# Antibody substitutions at the surface of a Clostridium monooxygenase family protein

The target is a Clostridium protein of the antibiotic biosynthesis monooxygenase family, possibly a single domain of it. Its binding site spans helices, strands and connecting loops.

Target sequence: MFVVIVKNKVKVEGKEEYIDVSRKFASDMTKVDGCIDAKVLVSNQEEDVVLNYELWESEEVFKKYDGSVFLKYKPELREYFIGNITETFEV

Starting antibody Fv: VH: EVQLVESGGGLVQPGGSLRLSCAASGFTDKLYTDHWVRQAPGKGLEWVAEFDGYYKDTYYADSVKGRFTISADTSKNTAYLQMNSLRAEDTAVYYCARSQISRHPSMSDGKFQYWGQGTLVTVSS VL: DIQMTQSPSSLSASVGDRVTITCRASQSDVWYVAWYQQKPGKAPKLLIYSASNLQSGVPSRFSGSRSGTDFTLTISSLQPEDFATYYCQQELRSPYTFGQGTKVEIK

Predicted complex (target, then binder):
């Protein structure tokens, strides 16, 4: 199994809206074939940090995903987005 | 083989107009963001304009806002830069560049993966 | 606008040397930077994206790293084809700003 963690830095004044949209994004990602789980993790230590967590059947399955779910939410996420960094893991 | 080819550069007087074209070929996916990046003689790179091929949004550098218009014709796989009210400081080699539209939060929109050869615009009396 | 301050503006090096070029972002929210190589009369070529990822087809002697707002391009063993000008660029948002460039010249 393959894990993708995206650590997003967000504008604090829009954090609640960013979290709300991110949860809709994660909910729709759980319906994608080969995406086992998706969650939004809100940092207890960094007030401007929101994580995307995704669990995939494999890296190969993740790399074949067409991105259609993200494109739906991208404009709303971009409004409060500052920057991010990604780490991947095998389970 | 993917390719970007610019055309339409040349000599123009201050206050004049010029239209640049960027013809794309060999791309199997139509989800790209088209950019213009310029380089004045002996100088560094300056981003000029962006056309997002999915959302149809445009963005401009402050130095060209109101004077330049970026557009695209998807049926011809070609991006354009209409340049009006040209000034001497617009003299540069103009590159078109293409970035893949990010389809996951782990991807960036701002990396320019593909570049054309450039076309020279000279604004001089 | 996000400013990218690149140093040095030029350097002289010999084949086989380790070369380090630094770029500083004006804002702490810049976590990702791209690096480009440009030879005279040619378009820029993407080397590194998102601070540390090697673009396909780029030799492994090129690497990138981040420490806070400081970004580094390293060439571990300079080759004759590496004499060029190098640019950093913030990937965050338009206007996508570049560093001023670093010319790497033969000593």
């Amino acid at each position: 199994m393959f894990v993708v963690i995206v650590k997003n830095k967000v504008k604090v004044e829009g954090k609640e809206e960013y979290i709300d949209v991110s949860r809709k994004f994660a909910s729709d990602m759980t319906k994608v074939d080969g995406c086992i789980d998706a969650k939004v993790l809100v940092s207890n230590q960094e007030e401007d940090v929101v994580l995307n967590y995704e669990l995939w059947e494999s890296e190969e399955v993740f790399k074949k995903y067409d991105g259609s779910v993200f494109l739906k939410y991208k404009p709303e996420l971009r409004e409060y987005f500052i920057g991010n960094i990604t780490e991947t893991f095998e389970v | 083989e993917v390719q970007l080819v610019e055309s339409g550069g040349g000599l123009v007087q201050p206050g004049g107009s010029l239209r640049l074209s960027c013809a794309a070929s060999g791309f199997t996916d139509k989800l790209y963001t088209d950019h213009w990046v310029r380089q004045a003689p002996g100088k560094g790179l300056e981003w000029v304009a962006e056309f997002d091929g999915y959302y149809k949004d445009t963005y401009y550098a402050d130095s060209v806002k109101g004077r330049f218009t970026i557009s695209a014709d998807t049926s011809k796989n070609t991006a354009y830069l209409q340049m009006n009210s040209l000034r001497a400081e617009d003299t540069a080699v103009y590159y078109c560049a293409r970035s893949q539209i990010s389809r996951h939060p782990s991807m960036s929109d701002g990396k320019f993966q593909y570049w054309g050869q450039g076309t020279l615009v000279t604004v001089s009396s | 606008d996000i400013q990218m301050t690149q140093s040095p503006s030029s350097l002289s090096a010999s084949v086989g040397d380790r070369v380090t070029i630094t770029c500083r972002a004006s804002q702490s929210d810049v976590w990702y930077v791209a690096w480009y190589q440009q030879k005279p009369g040619k378009a820029p070529k993407l080397l590194i994206y998102s601070a540390s990822n090697l673009q396909s087809g780029v030799p492994s002697r090129f690497s990138g790293s981040r420490s806070g707002t400081d970004f580094t391009l390293t060439i571990s063993s300079l080759q004759p084809e590496d004499f060029a000008t190098y640019y950093c660029q913030q990937e965050l948002r338009s206007p996508y700003t570049f560093g001023q460039g670093t010319k790497v010249e033969i000593k």

Binder residues are labelled VH or VL and numbered sequentially along each chain; unlabelled residues belong to the target. All structures and effects on binding come from computation rather than experiment. Each design is built on, and compared with, the baseline, the best design so far.

## CDR-H3 and the flanking loops

The first design combines VH Ser102Leu and VH Arg103Ser. The serine's backbone hydrogen-bonds to Lys74, and the arginine lies against Asp66 and Gly67. With both applied, predicted binding weakens sharply. The leucine makes no stable contact and the new serine only grazes Phe70, so losing both footholds probably explains the drop.

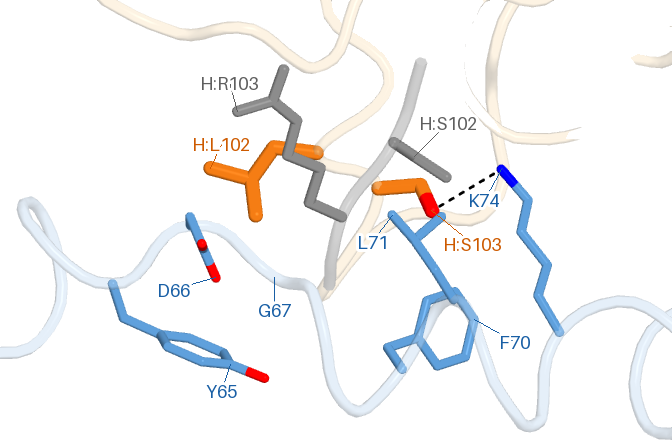
VH Ser102Leu and VH Arg103Ser near Asp66, Gly67, Phe70 and Lys74, with old side chains gray, new ones orange and target residues blue. Throughout, dashed lines are the polar contacts of just the one model drawn; the discussion ignores those that don't recur across predictions.

VH Tyr54Gln and VL Leu92His replace side chains resting on Leu71 and on Phe81 and Ile82, respectively. The computed verdict is a large loss. The glutamine disengages, while the histidine hydrogen-bonds to the Ile82 backbone but leaves Phe81. The added polar contact apparently cannot replace the hydrophobic ones.

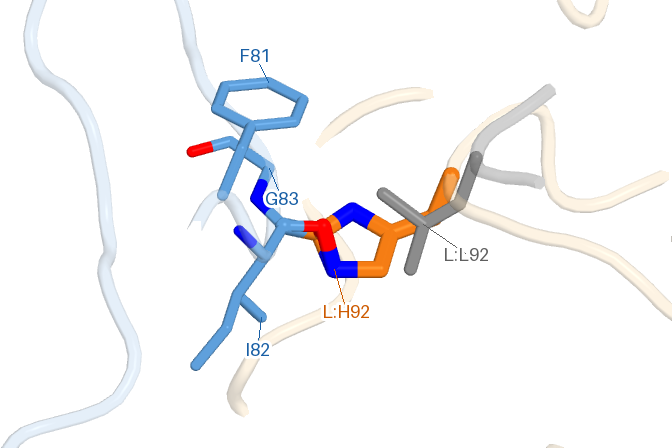
VL Leu92His beside Phe81, Ile82 and Gly83.

VH Ser106Arg changes a residue touching Thr86, and VL Ser28Gly one that skims Lys9. Swapping them in is expected to give a weaker binder. The arginine only brushes Phe70, Lys74 and Asn84, and the glycine loses contact. VH Met107 gains packing, but hydrogen bonds from VH Ser102 to Lys74 and VH His104 to Glu54 disappear, suggesting a disturbed loop.

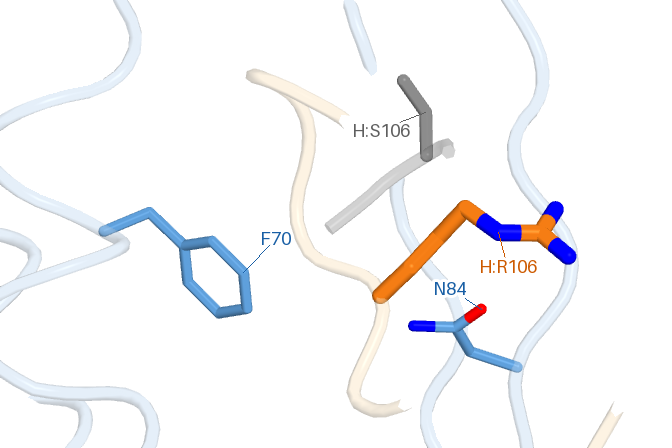
VH Ser106Arg near Phe70 and Asn84, with the old binder laid onto the new pose.

VH Tyr54Leu, VH Ser106Thr and VH Asp109Arg alter contacts with Leu71 and Thr86 and a salt bridge to Lys74, respectively. This design is predicted to bind far more weakly than the baseline. It cannot be placed reliably on the target. Repulsion between the arginine and Lys74 is plausible but not isolated.

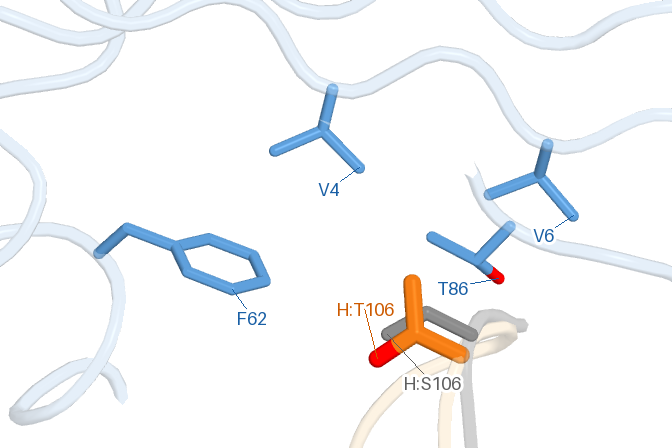
VH Ser106Thr with Val4, Val6, Phe62 and Thr86.

VH Asp109Ala removes that salt bridge, while VL Ser28Thr changes the residue skimming Lys9. With these applied, predicted binding should stay about the same. The alanine makes no lasting contact and the threonine remains peripheral, so the bridge seems dispensable here. The starting design remains the baseline.

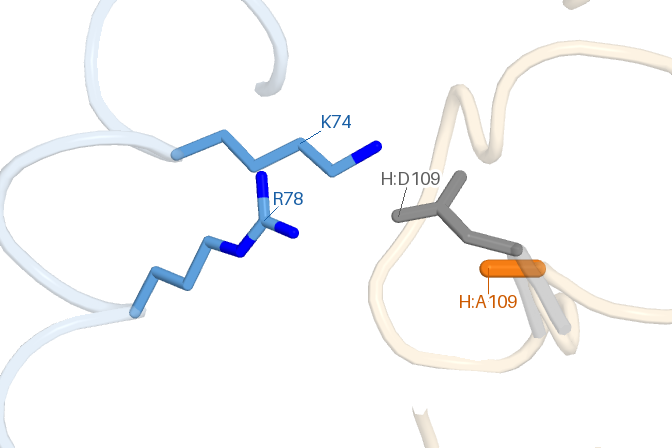
VH Asp109Ala near Lys74 and Arg78.

The next design combines VH Tyr55Glu, VH Ser102Ile and VH Pro105Lys. The tyrosine contacts Leu71, Lys74 and Pro75, the serine bonds to Lys74, and the proline sits against Val6, Phe25 and Phe70. The calculation returns a large loss. No reliable binding geometry emerges, perhaps because charges now face largely nonpolar surfaces.

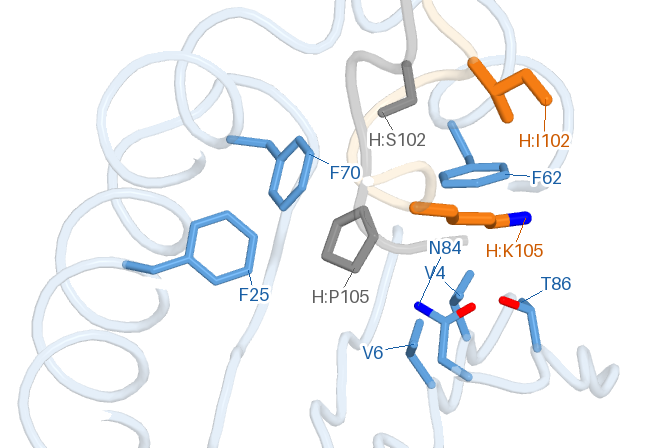
VH Pro105Lys and VH Ser102Ile with Val6, Phe25, Phe62, Phe70 and Asn84.

VH Ser106Asp alone replaces the serine touching Thr86. The swap is predicted to yield a stronger binder and becomes the baseline. The aspartate merely grazes Phe70, but the pose shifts: VH Arg103 hydrogen-bonds to the Asp66 backbone, and VH His104 trades Glu54 and Phe62 for Val6 and Phe25. The benefit therefore appears indirect.

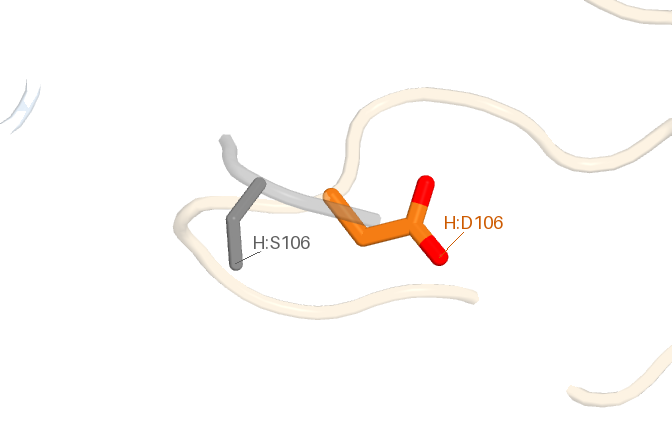
VH Ser106Asp, with the old binder laid onto the new pose and no target residue close enough to be drawn.

## The surface around Phe70 and Phe81

VH Met107Phe is paired with VH Ser108Phe. The methionine lies against Phe70, Leu77, Arg78 and Phe81, its backbone hydrogen-bonded to Arg78; the serine has no steady partner. This design is modelled as binding far more weakly. VH Phe107 keeps the packing and adds Lys74, and VH Phe108 reaches Phe81. However, the Arg78 bond goes, and VH His104 leaves Val6 and Phe25.

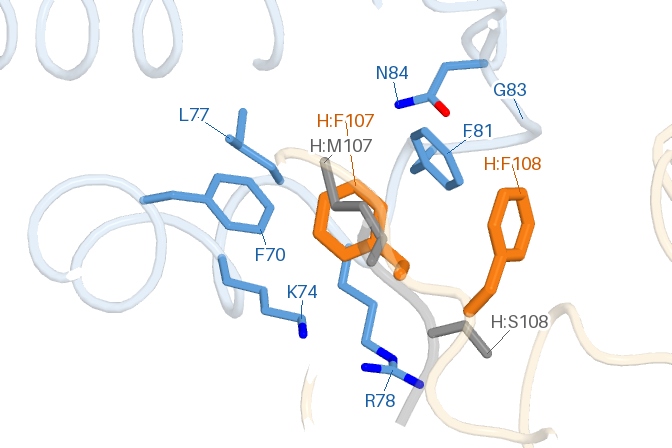
VH Met107Phe and VH Ser108Phe with Phe70, Leu77, Arg78 and Phe81.

VH Met107Phe is then applied alone, replacing the same methionine contacts. Binding should again weaken greatly, according to the prediction. The ring covers the same patch, but its backbone bond to Arg78 is absent, and VH Ser102 and VH Arg103 also lose hydrogen bonds. In this version of the loop, the rigid ring probably displaces its neighbours.

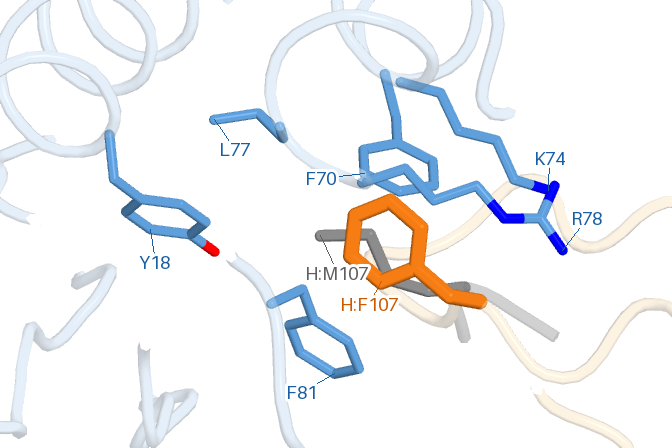
VH Met107Phe among Tyr18, Phe70, Lys74, Leu77, Arg78 and Phe81.

## The aromatic residues of CDR-H2 and CDR-L1

VH Tyr55Leu replaces a ring that contacts Leu71 and Pro75 and hydrogen-bonds to the Leu71 backbone. VL Trp31His accompanies it, shrinking a side chain spread across Lys9 and Ile82 to Asn84. The computed result is a large loss. The complex cannot be modelled with confidence, so either change could be responsible.

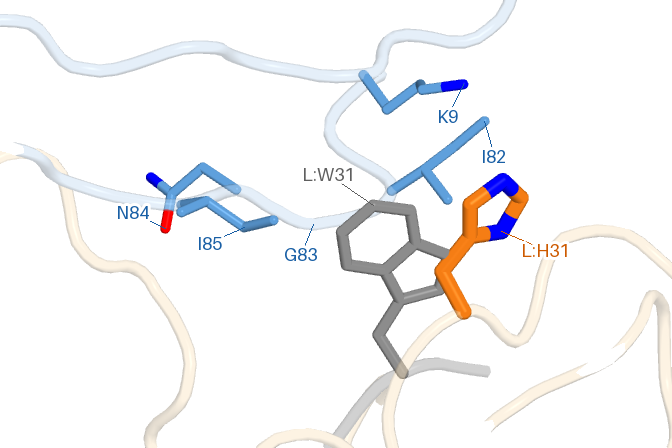
VL Trp31His beside Lys9, Ile82, Gly83 and Asn84.

VH Tyr55Lys replaces the same ring, this time with VL Tyr32Gln, where the tyrosine covers Phe81 and Gly83 and hydrogen-bonds to Asn84. These swaps are expected to leave a much weaker binder. The pose is again uncertain, possibly because flexible polar side chains cannot reproduce the rings' flat contacts.

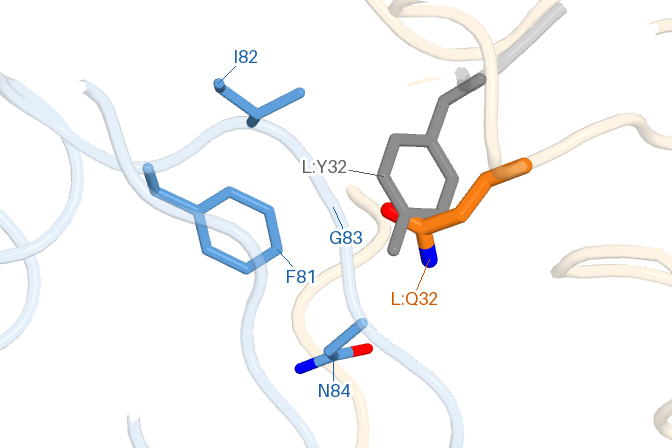
VL Tyr32Gln beside Phe81, Gly83 and Asn84.

VL Tyr32Asn changes that VL tyrosine alone. Predicted binding falls far below the baseline. The asparagine still bonds to the Asn84 backbone but loses Phe81, Gly83 and the Asn84 side chain, and CDR-H3 contacts rearrange. The backbone bond alone seems insufficient. VH Ser106Asp remains the only substitution carried forward.

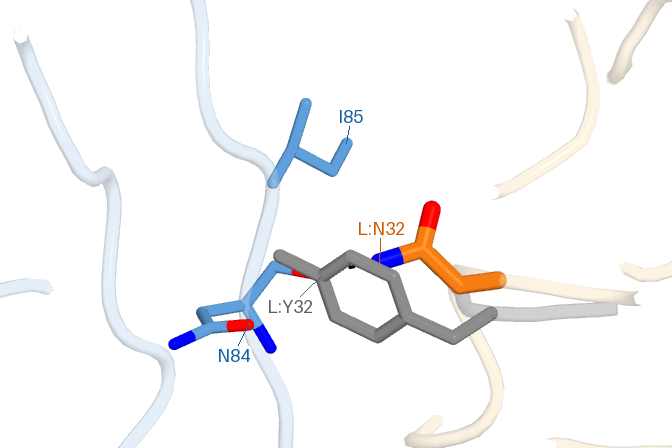
VL Tyr32Asn near Asn84 and Ile85, with the old binder laid onto the new pose.

## The tip of CDR-H3 and CDR-L3

VH Pro105Tyr is combined with VH Met107Phe. The proline touches Val6 and bonds through its backbone to Asn84, while the methionine occupies the patch between Phe70 and Phe81. With both applied, modelled binding strengthens, and this becomes the baseline. The tyrosine keeps the proline's contacts, reaches Phe25 and Asn52, and hydrogen-bonds to Glu54, as VH His104 now does too. VH Phe107 retains the backbone bond to Arg78. Since the phenylalanine alone was unfavorable, the tyrosine probably drives the gain or helps seat it.

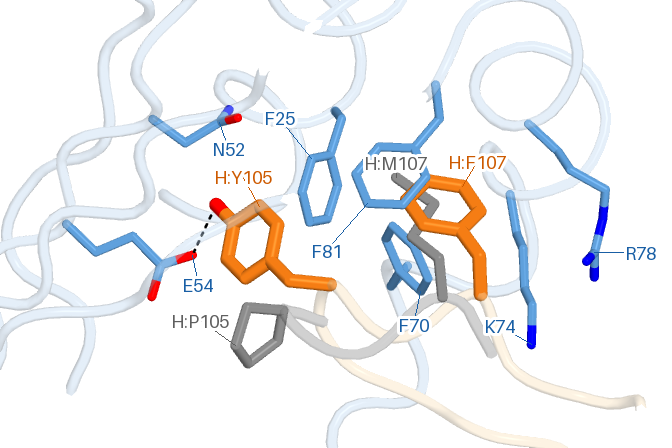
VH Pro105Tyr and VH Met107Phe with Phe25, Asn52, Glu54, Phe70, Arg78 and Phe81.

The next design carries VH Ile101Asp, VH Phe107Leu and VL Tyr32Phe. The isoleucine skims Leu71 and Lys74, the phenylalanine fills the Phe70 patch, and the tyrosine lies on Phe81 and Gly83 while bonding to Asn84. The computed verdict is a large loss. The aspartate forms a salt bridge with Lys74 and the leucine keeps the packing, but VL Phe32 touches only Gly83. Hydrogen bonds to Arg78 and Asn84, and from VH Ser102 to Lys74, vanish, which may outweigh the new bridge.

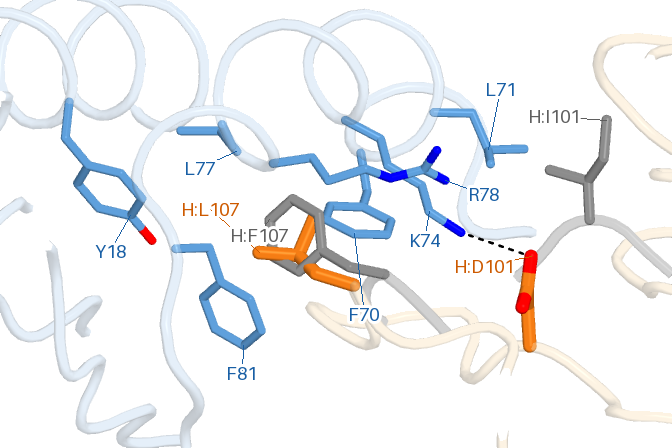
VH Phe107Leu and VH Ile101Asp with Phe70, Leu71, Lys74, Arg78 and Phe81.

VH Ser102Lys, VH Ser108Phe and VL Leu92Arg come together. The first serine's backbone bonds to Lys74, the second has no steady partner, and the leucine touches Phe81 and bonds to Arg78. The swaps are predicted to give a stronger binder and are kept. The lysine preserves the backbone bond, and the phenylalanine covers Arg78 and Phe81. The arginine hydrogen-bonds to the backbones of Arg78, Glu79 and Phe81, despite the like charge of nearby Lys11. These additions plausibly help, although none is isolated.

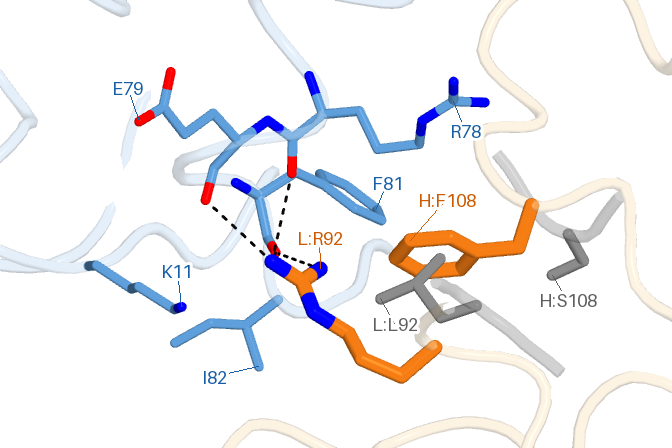
VL Leu92Arg and VH Ser108Phe with Lys11, Arg78, Glu79 and Phe81.

## What the target asks of a binder

This last design is the best overall, with a confidently modelled interface and far stronger predicted binding than the start. It carries VH Ser102Lys, VH Pro105Tyr, VH Ser106Asp, VH Met107Phe, VH Ser108Phe and VL Leu92Arg.

Final sequence: VH: EVQLVESGGGLVQPGGSLRLSCAASGFTDKLYTDHWVRQAPGKGLEWVAEFDGYYKDTYYADSVKGRFTISADTSKNTAYLQMNSLRAEDTAVYYCARSQIKRHYDFFDGKFQYWGQGTLVTVSS VL: DIQMTQSPSSLSASVGDRVTITCRASQSDVWYVAWYQQKPGKAPKLLIYSASNLQSGVPSRFSGSRSGTDFTLTISSLQPEDFATYYCQQERRSPYTFGQGTKVEIK

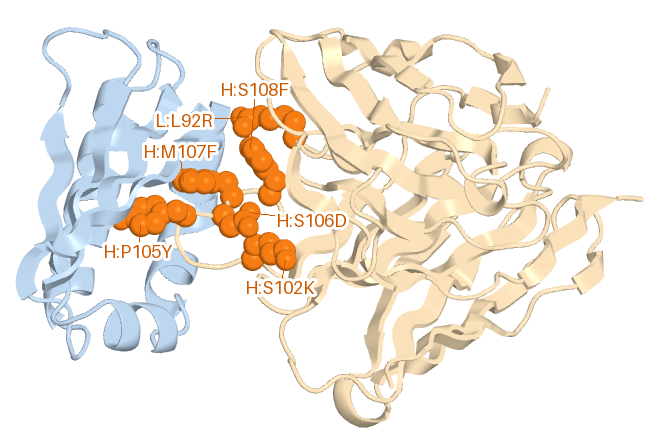
The final complex, with the target pale blue, the binder pale orange and side chains that differ from the start as orange spheres.

The predictions favor an interface centred on CDR-H3. Tyrosine at VH 105 suits the mixed surface of Val6, Phe25 and Glu54, offering both a ring and a hydroxyl, with VH His104 also bonding to Glu54. VH 107 takes a hydrophobic side chain against Phe70, Leu77 and Phe81, with phenylalanine favored only alongside that tyrosine. Aspartate is preferred at VH 106, while lysine at VH 102, phenylalanine at VH 108 and arginine at VL 92 are favored as a set.

Around this core, the predictions support keeping VH Tyr54 and VH Tyr55 near Leu71, and VL Trp31 and VL Tyr32 along the strand around Gly83. The evidence is most direct for VL Tyr32. They argue against shrinking these rings, placing charges against nonpolar patches, or giving up the loop's backbone hydrogen bonds to Lys74 and Arg78 for extra packing or a salt bridge.